# Reading the interface between a minibinder and a lipocalin-like protein

The target is a lipocalin-like domain-containing protein from Micrococcales, possibly just one domain of it.

Target sequence: MREPLDDQAMADLLPGTWIVAATNFPVWLSGERLNPRFEYGLISRDPLVLSDDVTYVAGQGKRAGAHKHIHGKDTYIDDGFMWRGTGMMKMFTSRWHIAGISDDGSIAAVHFTKTLGAPAGVDIIVREGSSVPELRAVIAHSTDDYGLSPEQFASLTWLDSGVTV

Its site spans several strands, the neighboring loops and a short helical stretch, with aromatic, methionine and positively charged side chains. Facing it is a 68-residue minibinder made of an opening loop and two helices joined by a long connecting loop.

Starting binder: SLADRIDELPFGAIIQIQEERFRELRKMNGIPEEDYDDKEGADDVDETEENYRLMYRLTMKAIAELLQ

Structure prediction before any mutation:
């Protein structure tokens, strides 16, 4: 990581919709859940709090095509975020942080630090509306800038998200 | 303990648990099956202490299944 971003830089960066372009989370890889996106809104700058809406499309079953949502809030703590679900999901928490970002702010690597007997989760996210031809190659040539070990990079599956068009 | 394991869940497991356990919780609350997935982001289960206990129990069962 070349230079840490503070909470106010994150408040400028994160709001908006991000397309999950690569992931090592099996939940996105089975065909059951398609087109994952992270949508962030700014609730407060100090303390930094974001609204968090993870969206996807049901890929199988009677309700295939239905839009699905996981709502939560992200509270900035130390150098990352504590996600907490809302409503009936408020018993769930997850820690995550931005491990790296492209110079223009359109590509970010998200590292999830809590695991239950599994490797730490990683997502590559791309700001909605951005096009990154050869995204995999871009990340492969700059893994240090995104905080990726060779093992983490190798663990990624590249989703058919349209961001390379 | 199993209770400590809820704080160790990877985010992907939370997504799977949310779908499966909410479906079960809605059934226990008598919500018609055709309504289960119609709510965009809405929580159609009352946030009562009983429903939190049920959700917790269902979550512990799911964690135990993952560890087998």
């Amino acid at each position: 990581m070349r230079e840490p971003l503070d909470d106010q830089a994150m408040a400028d960066l994160l709001p908006g919709t991000w397309i999950v372009a690569a992931t090592n989370f099996p939940v996105w890889l089975s065909g059951e859940r398609l087109n994952p996106r992270f949508e962030y809104g700014l609730i407060s700058r100090d303390p930094l709090v974001l609204s968090d809406d993870v969206t996807y499309v049901a890929g199988q079953g009677k309700r295939a095509g239905a839009h699905k949502h996981i709502h939560g809030k992200d509270t900035y703590i130390d150098d990352g975020f504590m996600w907490r679900g809302t409503g009936m999901m408020k018993m769930f928490t997850s820690r995550w942080h931005i491990a790296g970002i492209s110079d223009d702010g359109s590509i970010a690597a998200v590292h999830f630090t809590k695991t239950l007997g599994a490797p730490a989760g990683v997502d590559i996210i791309v700001r909605e509306g951005s096009s990154v031809p050869e995204l995999r190659a871009v990340i492969a040539h700059s893994t240090d800038d995104y905080g990726l070990s060779p093992e983490q990079f190798a663990s990624l599956t590249w989703l058919d998200s349209g961001v390379t068009v | 303990s199993l209770a400590d394991r809820i704080d160790e869940l990877p985010f992907g497991a939370i997504i799977q648990i949310q779908e499966e356990r909410f479906r079960e919780l809605r059934k226990m609350n008598g919500i018609p099956e055709e309504d289960y997935d119609d709510k965009e982001g809405a929580d159609d289960v009352d946030e009562t202490e009983e429903n939190y206990r049920l959700m917790y129990r269902l979550t512990m069962k799911a964690i135990a299944e993952l560890l087998q």

Every structure and every effect on binding here comes from computational prediction, and none is measured. Each step changes the current lead, the best binder so far, and is judged against it.

## The first helix and the connecting loop

Step 1. If we change glutamate 19 to tryptophan, does the binder hold the target any differently?

Result: Yes, it is predicted to lose hold. In the first helix, Glu19 forms a salt bridge with target Arg33 and a hydrogen bond with target Tyr56. Tryptophan is bulky and uncharged, probably a poor match for this polar spot, though the variant cannot be placed reliably.

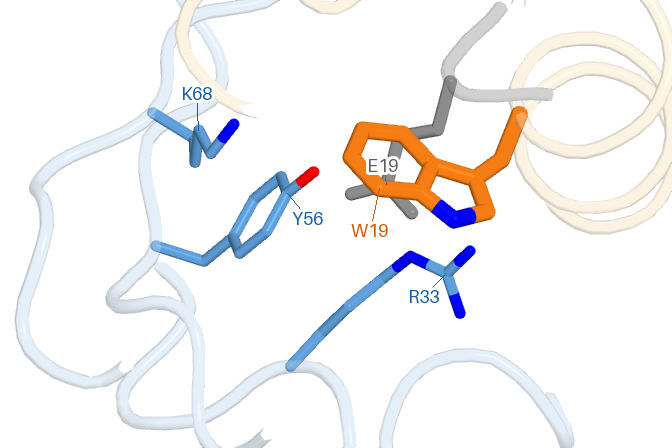
Glutamate 19 to tryptophan near target Arg33, Tyr56 and Lys68, with the old side chain gray, the new one orange and target residues blue. In every panel, a dashed line is a polar contact in that particular model; the text follows the consensus of the predictions, so the two can differ.

Step 2. What do phenylalanine 11 to serine and valine 45 to leucine do to the interaction?

Result: They loosen the modelled interaction. Binder Phe11 rests against target Val54, Trp83 and Phe112, while Val45, in the connecting loop, grazes target Met88. Losing the ring from a hydrophobic patch is a plausible cause, but the changes come together and the new binding geometry is uncertain.

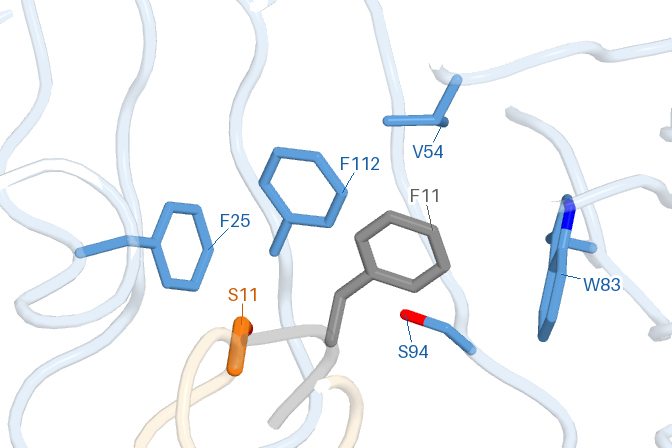
Phenylalanine 11 to serine, overlaid on the earlier pose, with target Phe25, Val54, Trp83, Ser94 and Phe112.

Step 3. Does the binder bind better with aspartate 46 to proline?

Result: Yes, predicted binding is better, and this becomes the current lead. Either residue only brushes target Met88, so direct contacts do not explain the gain; proline may stiffen the connecting loop. Elsewhere, binder Glu33 gains a salt bridge with target Lys62, and binder Tyr52 loses its hydrogen bond to the backbone of target Gly87.

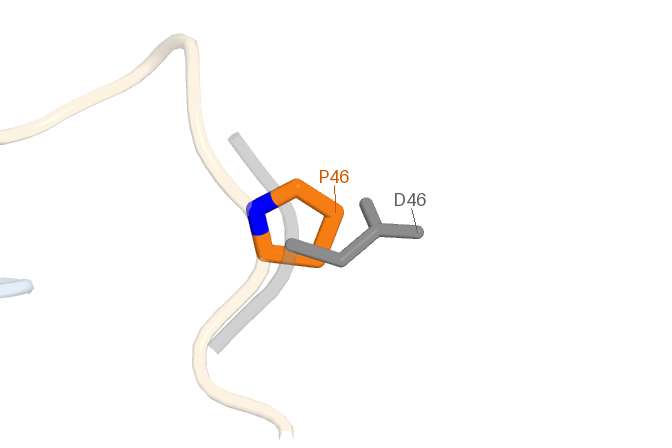
Aspartate 46 to proline, with no target residue near enough to draw.

Step 4. Does glutamate 33 to tryptophan give the target a stronger partner than the current lead?

Result: No, a far weaker one is predicted. From the connecting loop, Glu33 pairs with target Lys62 and makes a backbone hydrogen bond with target Arg63. Tryptophan cannot keep the charge pair, but without a dependable pose the size of the drop remains unexplained.

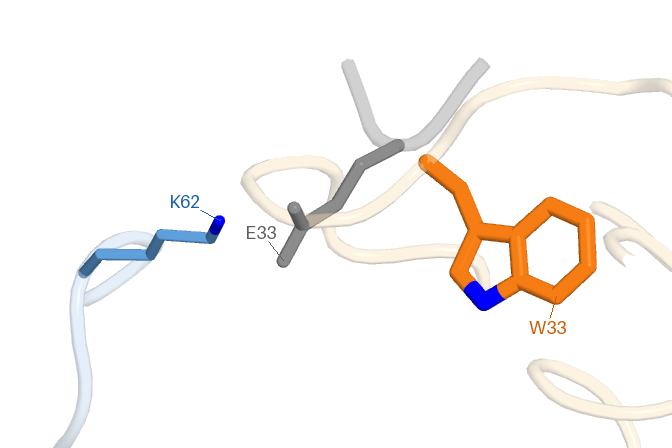
Glutamate 33 to tryptophan, overlaid on the earlier pose, with target Lys62.

Step 5. Is the effect of aspartate 38 to glycine on affinity positive, negative or null?

Result: About null in the prediction, so the lead stays. Binder Asp38 lies against target His67, whereas glycine makes no lasting contact. The binder also regains the Tyr52 hydrogen bond and loses the Glu33 salt bridge. This loop side chain appears dispensable.

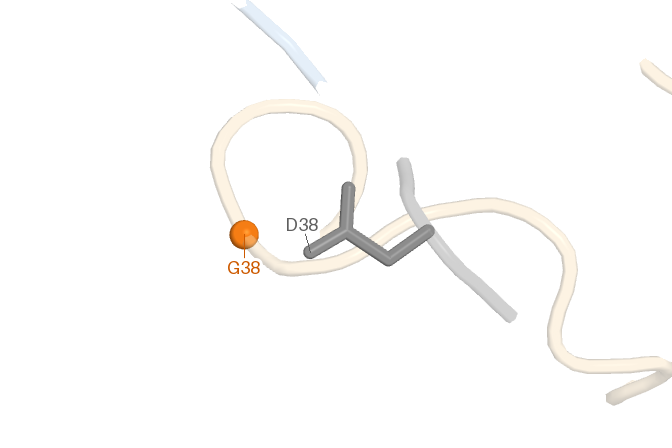
Aspartate 38 to glycine, with the old binder overlaid on the new pose and no target residue near enough to draw.

Step 6. Does binding survive glutamate 19 to aspartate and aspartate 37 to leucine intact?

Result: No, it is predicted to weaken. The shorter Asp19 still reaches target Arg33 and Tyr56. Binder Leu37 stays against target Arg63 but gives up the salt bridges to that residue and target Lys68. Removing an acid from this basic patch may be the cost, although contacts with target Ile70, Met88 and Leu116 also drop away elsewhere.

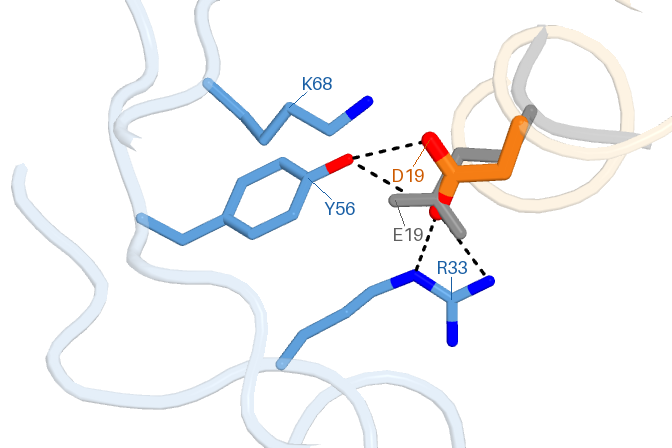
Glutamate 19 to aspartate, with target Arg33, Tyr56 and Lys68.

## The opening loop and the connecting loop

Step 7. If we combine aspartate 7 to alanine with glutamate 19 to aspartate, does the binder hold on any differently?

Result: Not really; the computed hold is about the same, and neither change is kept. Asp19 again preserves its polar contacts. Binder Asp7 only skims target Thr93, whereas Ala7 bonds backbone to backbone with target Met91 and Thr93, and binder Leu9 gains bonds to target Thr93 and Ser94. Lost contacts with target Leu116 and Lys62 may offset these. The comparison points toward Leu37 as the trouble in step 6, without proving it.

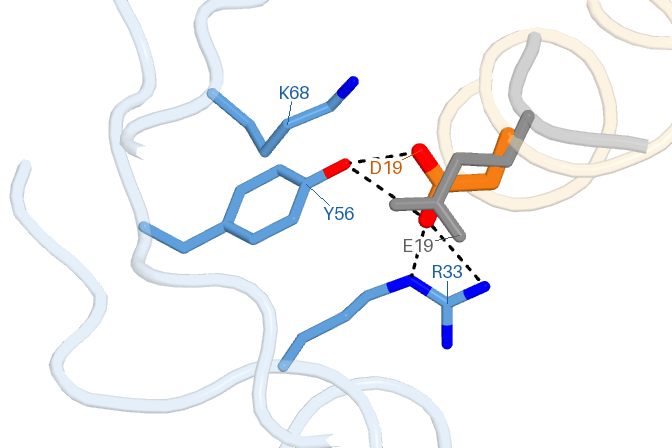
Glutamate 19 to aspartate in this variant, beside target Arg33, Tyr56 and Lys68.

Step 8. What does valine 45 to isoleucine do to the interaction?

Result: It loosens the predicted interaction. In the current lead, Val45 sits against target Met88. Isoleucine adds just one carbon, so room in this part of the loop may be tight, but the variant's placement is too uncertain to confirm that.

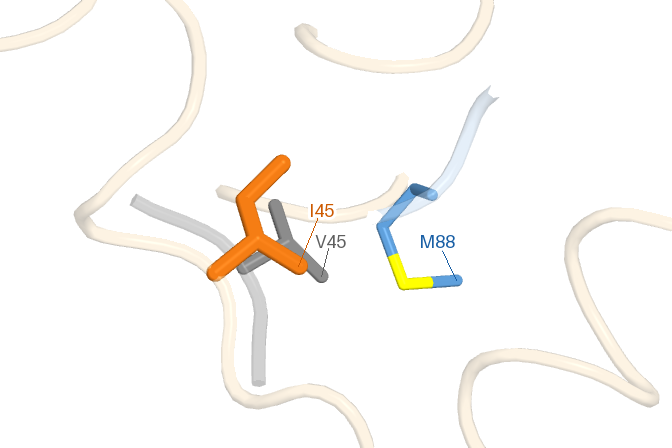
Valine 45 to isoleucine, with target Met88.

Step 9. Does the binder bind better with glutamate 8 to lysine and alanine 42 to leucine?

Result: No, modelled binding is worse. Binder Glu8 leans on target Leu116, their backbones hydrogen-bonded, while binder Ala42 lightly meets target Thr86 and Gly87. Reversing a charge near a basic surface or adding bulk to the connecting loop could each hurt, and no trustworthy pose emerges to separate them.

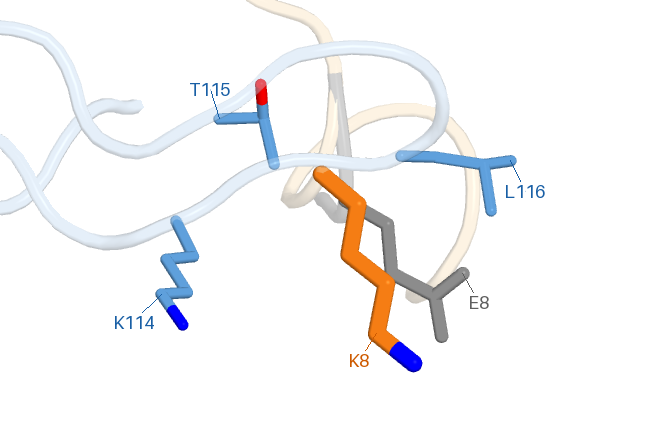
Glutamate 8 to lysine, with target Lys114, Thr115 and Leu116.

Step 10. Do aspartate 7 to phenylalanine and glutamate 33 to tyrosine give the target a stronger partner?

Result: Yes, a stronger one is predicted, and both join Pro46 in the current lead. Phe7 makes the backbone bonds seen with alanine and also settles against target Met91 and Phe92. Binder Leu9 again bonds to target Thr93 and Ser94, while binder Glu8 loses its bond to target Leu116. Tyr33 keeps the backbone bond with target Arg63 but has no salt bridge to target Lys62.

The added packing of Phe7 may explain the gain, though neither change is tested alone. Since this design does without the salt bridge, its loss is unlikely to be the whole story in step 4.

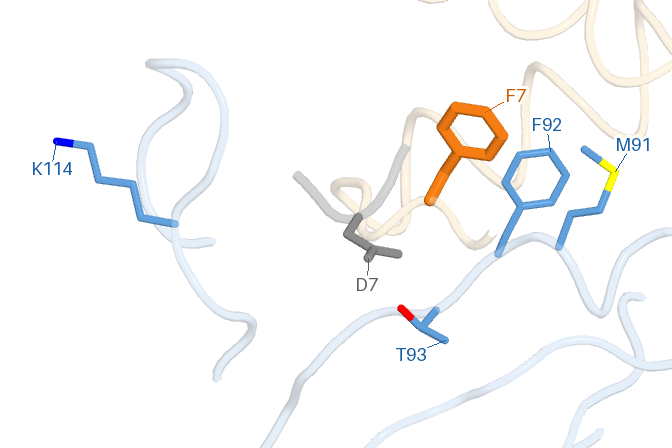
Aspartate 7 to phenylalanine, with target Met91, Phe92, Thr93 and Lys114.

Step 11. Is the effect of arginine 5 to lysine with lysine 39 to tyrosine positive, negative or null?

Result: Negative for predicted affinity. Binder position 5 keeps its charge and its faint contact with target Met91. Lys39 has a backbone hydrogen bond with target His71, while Tyr39 merely grazes target His69, and binder Glu34 stops packing against target Arg63. A disturbed connecting loop seems the likelier cause.

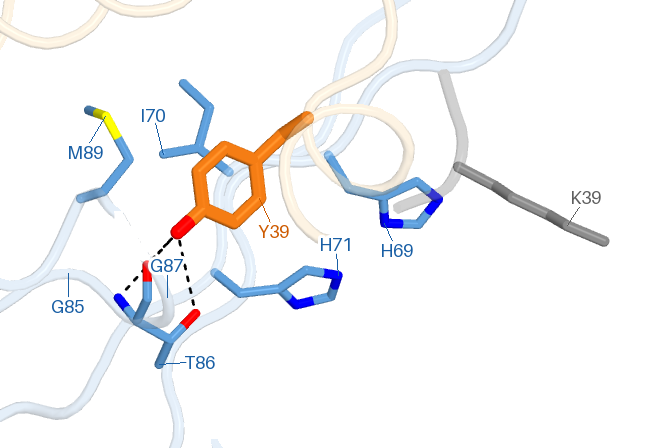
Lysine 39 to tyrosine, with the old binder overlaid on the new pose, near target residues including His69, Ile70 and His71.

## The helices and their flanking loops

Step 12. Does binding survive isoleucine 15 to tryptophan intact?

Result: No, it weakens greatly in the prediction. On the first helix, Ile15 fits among target Trp28, Arg33 and Ile70. Tryptophan reaches target Val27, Trp28, Val54 and Ile70, but its binder neighbors suffer: Phe11 leaves target Val54, Gln16 leaves target Val27, and Gln18 loses its bond to the backbone of target His69. The large ring probably wedges the helix out of position.

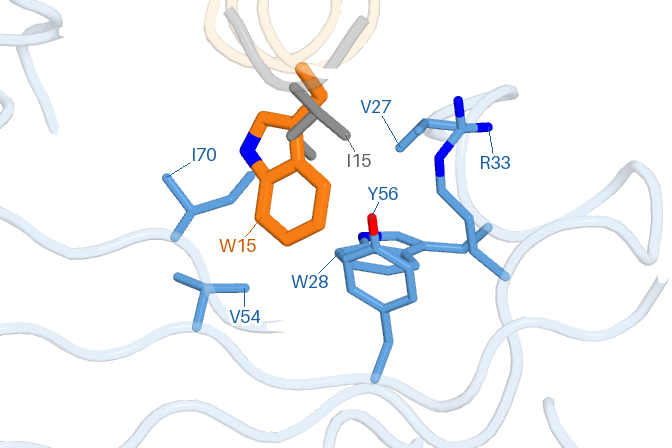
Isoleucine 15 to tryptophan, with target Val27, Trp28, Arg33, Val54, Tyr56 and Ile70.

Step 13. If we change threonine 59 to serine, does the binder hold on any differently?

Result: Yes, it is expected to lose hold. Both residues touch target Phe92 from the second helix. However, binder Ile14 loses that same ring, and binder Phe11 shifts from target Trp83 toward target Phe25 and Trp28. Threonine's methyl group may help keep the neighboring helix seated.

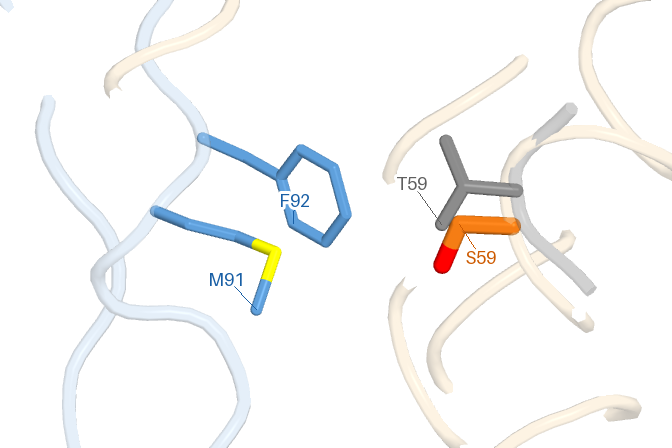
Threonine 59 to serine, with target Met91 and Phe92.

Step 14. What does arginine 21 to phenylalanine do to the interaction?

Result: It greatly tightens the predicted interaction, and Phe21 enters the current lead. Arg21, on the first helix, has no stable partner on the target, whereas phenylalanine lies against target Met88. Aromatic rings suit methionine's flexible, nonpolar side chain, and covering it probably drives the gain. Other contacts shift too: binder Glu40 gains a backbone bond with target His71, while binder Phe11 leaves target Phe112.

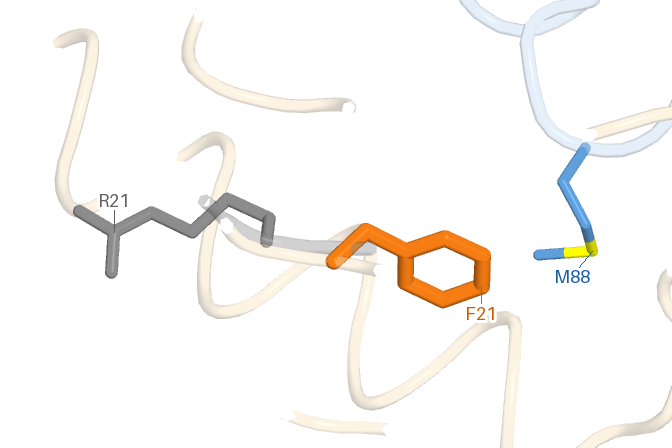
Arginine 21 to phenylalanine, with target Met88.

Step 15. Does the binder bind better with arginine 5 to phenylalanine and isoleucine 14 to tyrosine?

Result: No, computed binding is about the same, and the lead stays. Binder position 5 still hardly reaches target Met91. Tyr14 keeps isoleucine's contacts with target Trp83 and Phe92, and adds packing on target Thr93 and a hydrogen bond to its backbone. Losses in the opening loop, including binder Leu9 against target Phe92, may cancel the benefit.

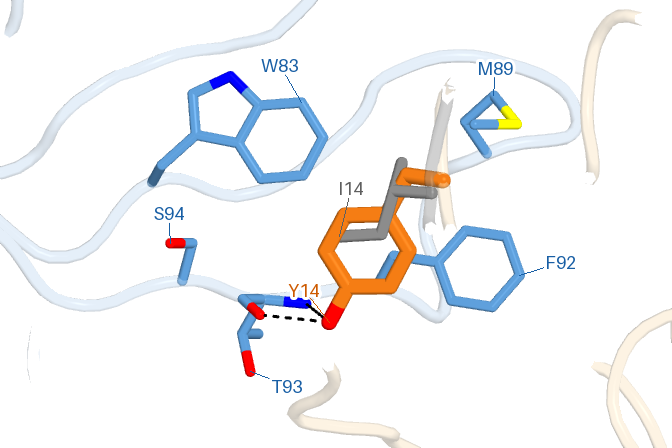
Isoleucine 14 to tyrosine, with target Trp83, Met89, Phe92, Thr93 and Ser94.

Step 16. Do glutamate 8 to valine and isoleucine 14 to methionine give the target a stronger partner?

Result: No, a weaker one is predicted. Binder position 8 moves from target Thr115 to Thr93, which Met14 also reaches while keeping target Trp83 and Phe92. Binder Leu9 loses its backbone bonds with target Thr93 and Ser94. That unpairing may account for the decline, and either change could cause it.

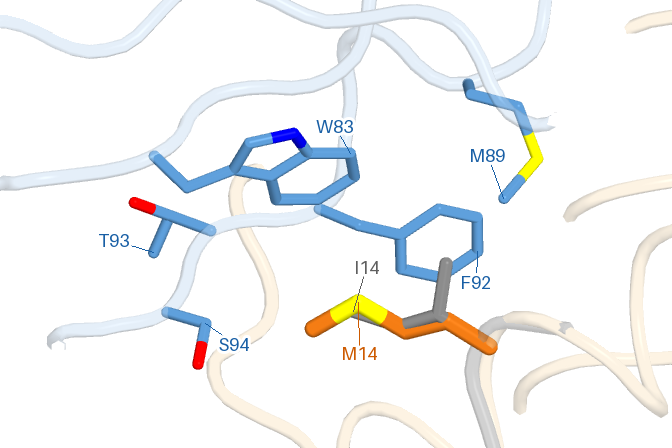
Isoleucine 14 to methionine, with target Trp83, Met89, Phe92, Thr93 and Ser94.

Step 17. Is the effect of glutamate 34 to aspartate with glutamate 65 to lysine positive, negative or null?

Result: Essentially null for modelled affinity, so neither is kept. Binder Glu34 forms a salt bridge with target Arg63, which the shorter aspartate scarcely reaches, while binder Asp38 gains contact with target Lys68. Position 65, on the second helix, has no steady contact either way. The Glu34 bridge seems to contribute little.

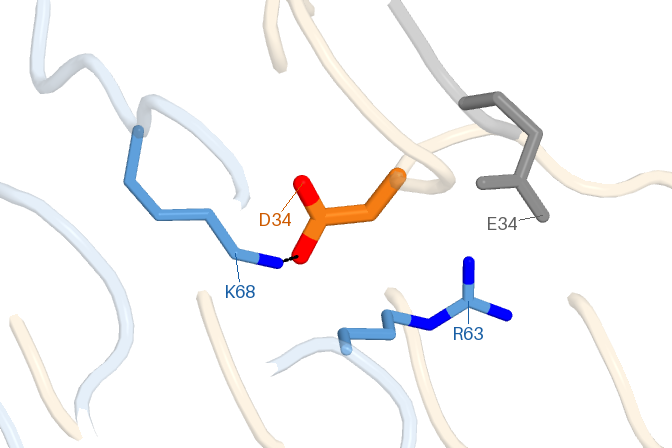
Glutamate 34 to aspartate, with target Arg63 and Lys68.

## The whole interface

The best design carries aspartate 7 to phenylalanine, arginine 21 to phenylalanine, glutamate 33 to tyrosine and aspartate 46 to proline. It is predicted to bind far better than the start, with a confidently modelled interface.

Final binder: SLADRIFELPFGAIIQIQEEFFRELRKMNGIPYEDYDDKEGADDVPETEENYRLMYRLTMKAIAELLQ

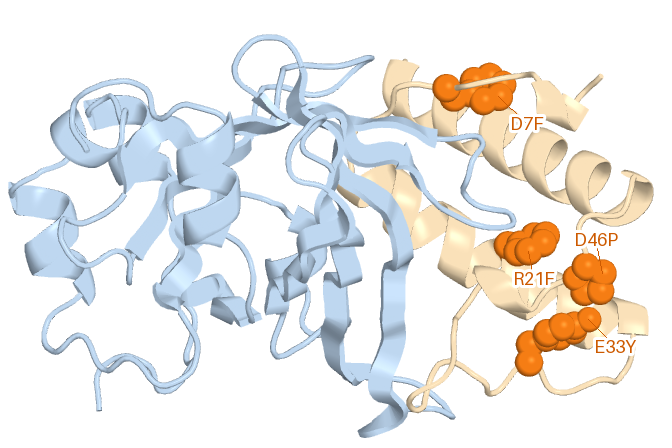
The final complex, with the target pale blue, the binder pale orange and side chains that differ from the start as orange spheres.

The predictions favor hydrophobic cover over target Met88, Met91 and Phe92. An aromatic ring at binder position 21 has the clearest support, alongside packing from Phe7, Val45, Tyr52, Met55 and Thr59. They also favor nonpolar side chains at binder positions 11, 14 and 15, facing the patch around target Ile70 and Trp83, and proline at binder position 46.

Around this core, the favored design pairs the backbone of binder residues 7 and 9 with the target strand around Thr93. It keeps an acid at binder position 19 for target Arg33 and Tyr56, and probably benefits from another at 37.

The predictions argue against tryptophan at binder positions 15, 19 and 33, against enlarging Val45 and against trimming Thr59. Less certainly, because these come in paired changes, they discourage shrinking Phe11 or replacing Glu8 or Lys39. Added bulk fares best where it covers available hydrophobic surface, and poorly where it appears to displace neighbors that already fit.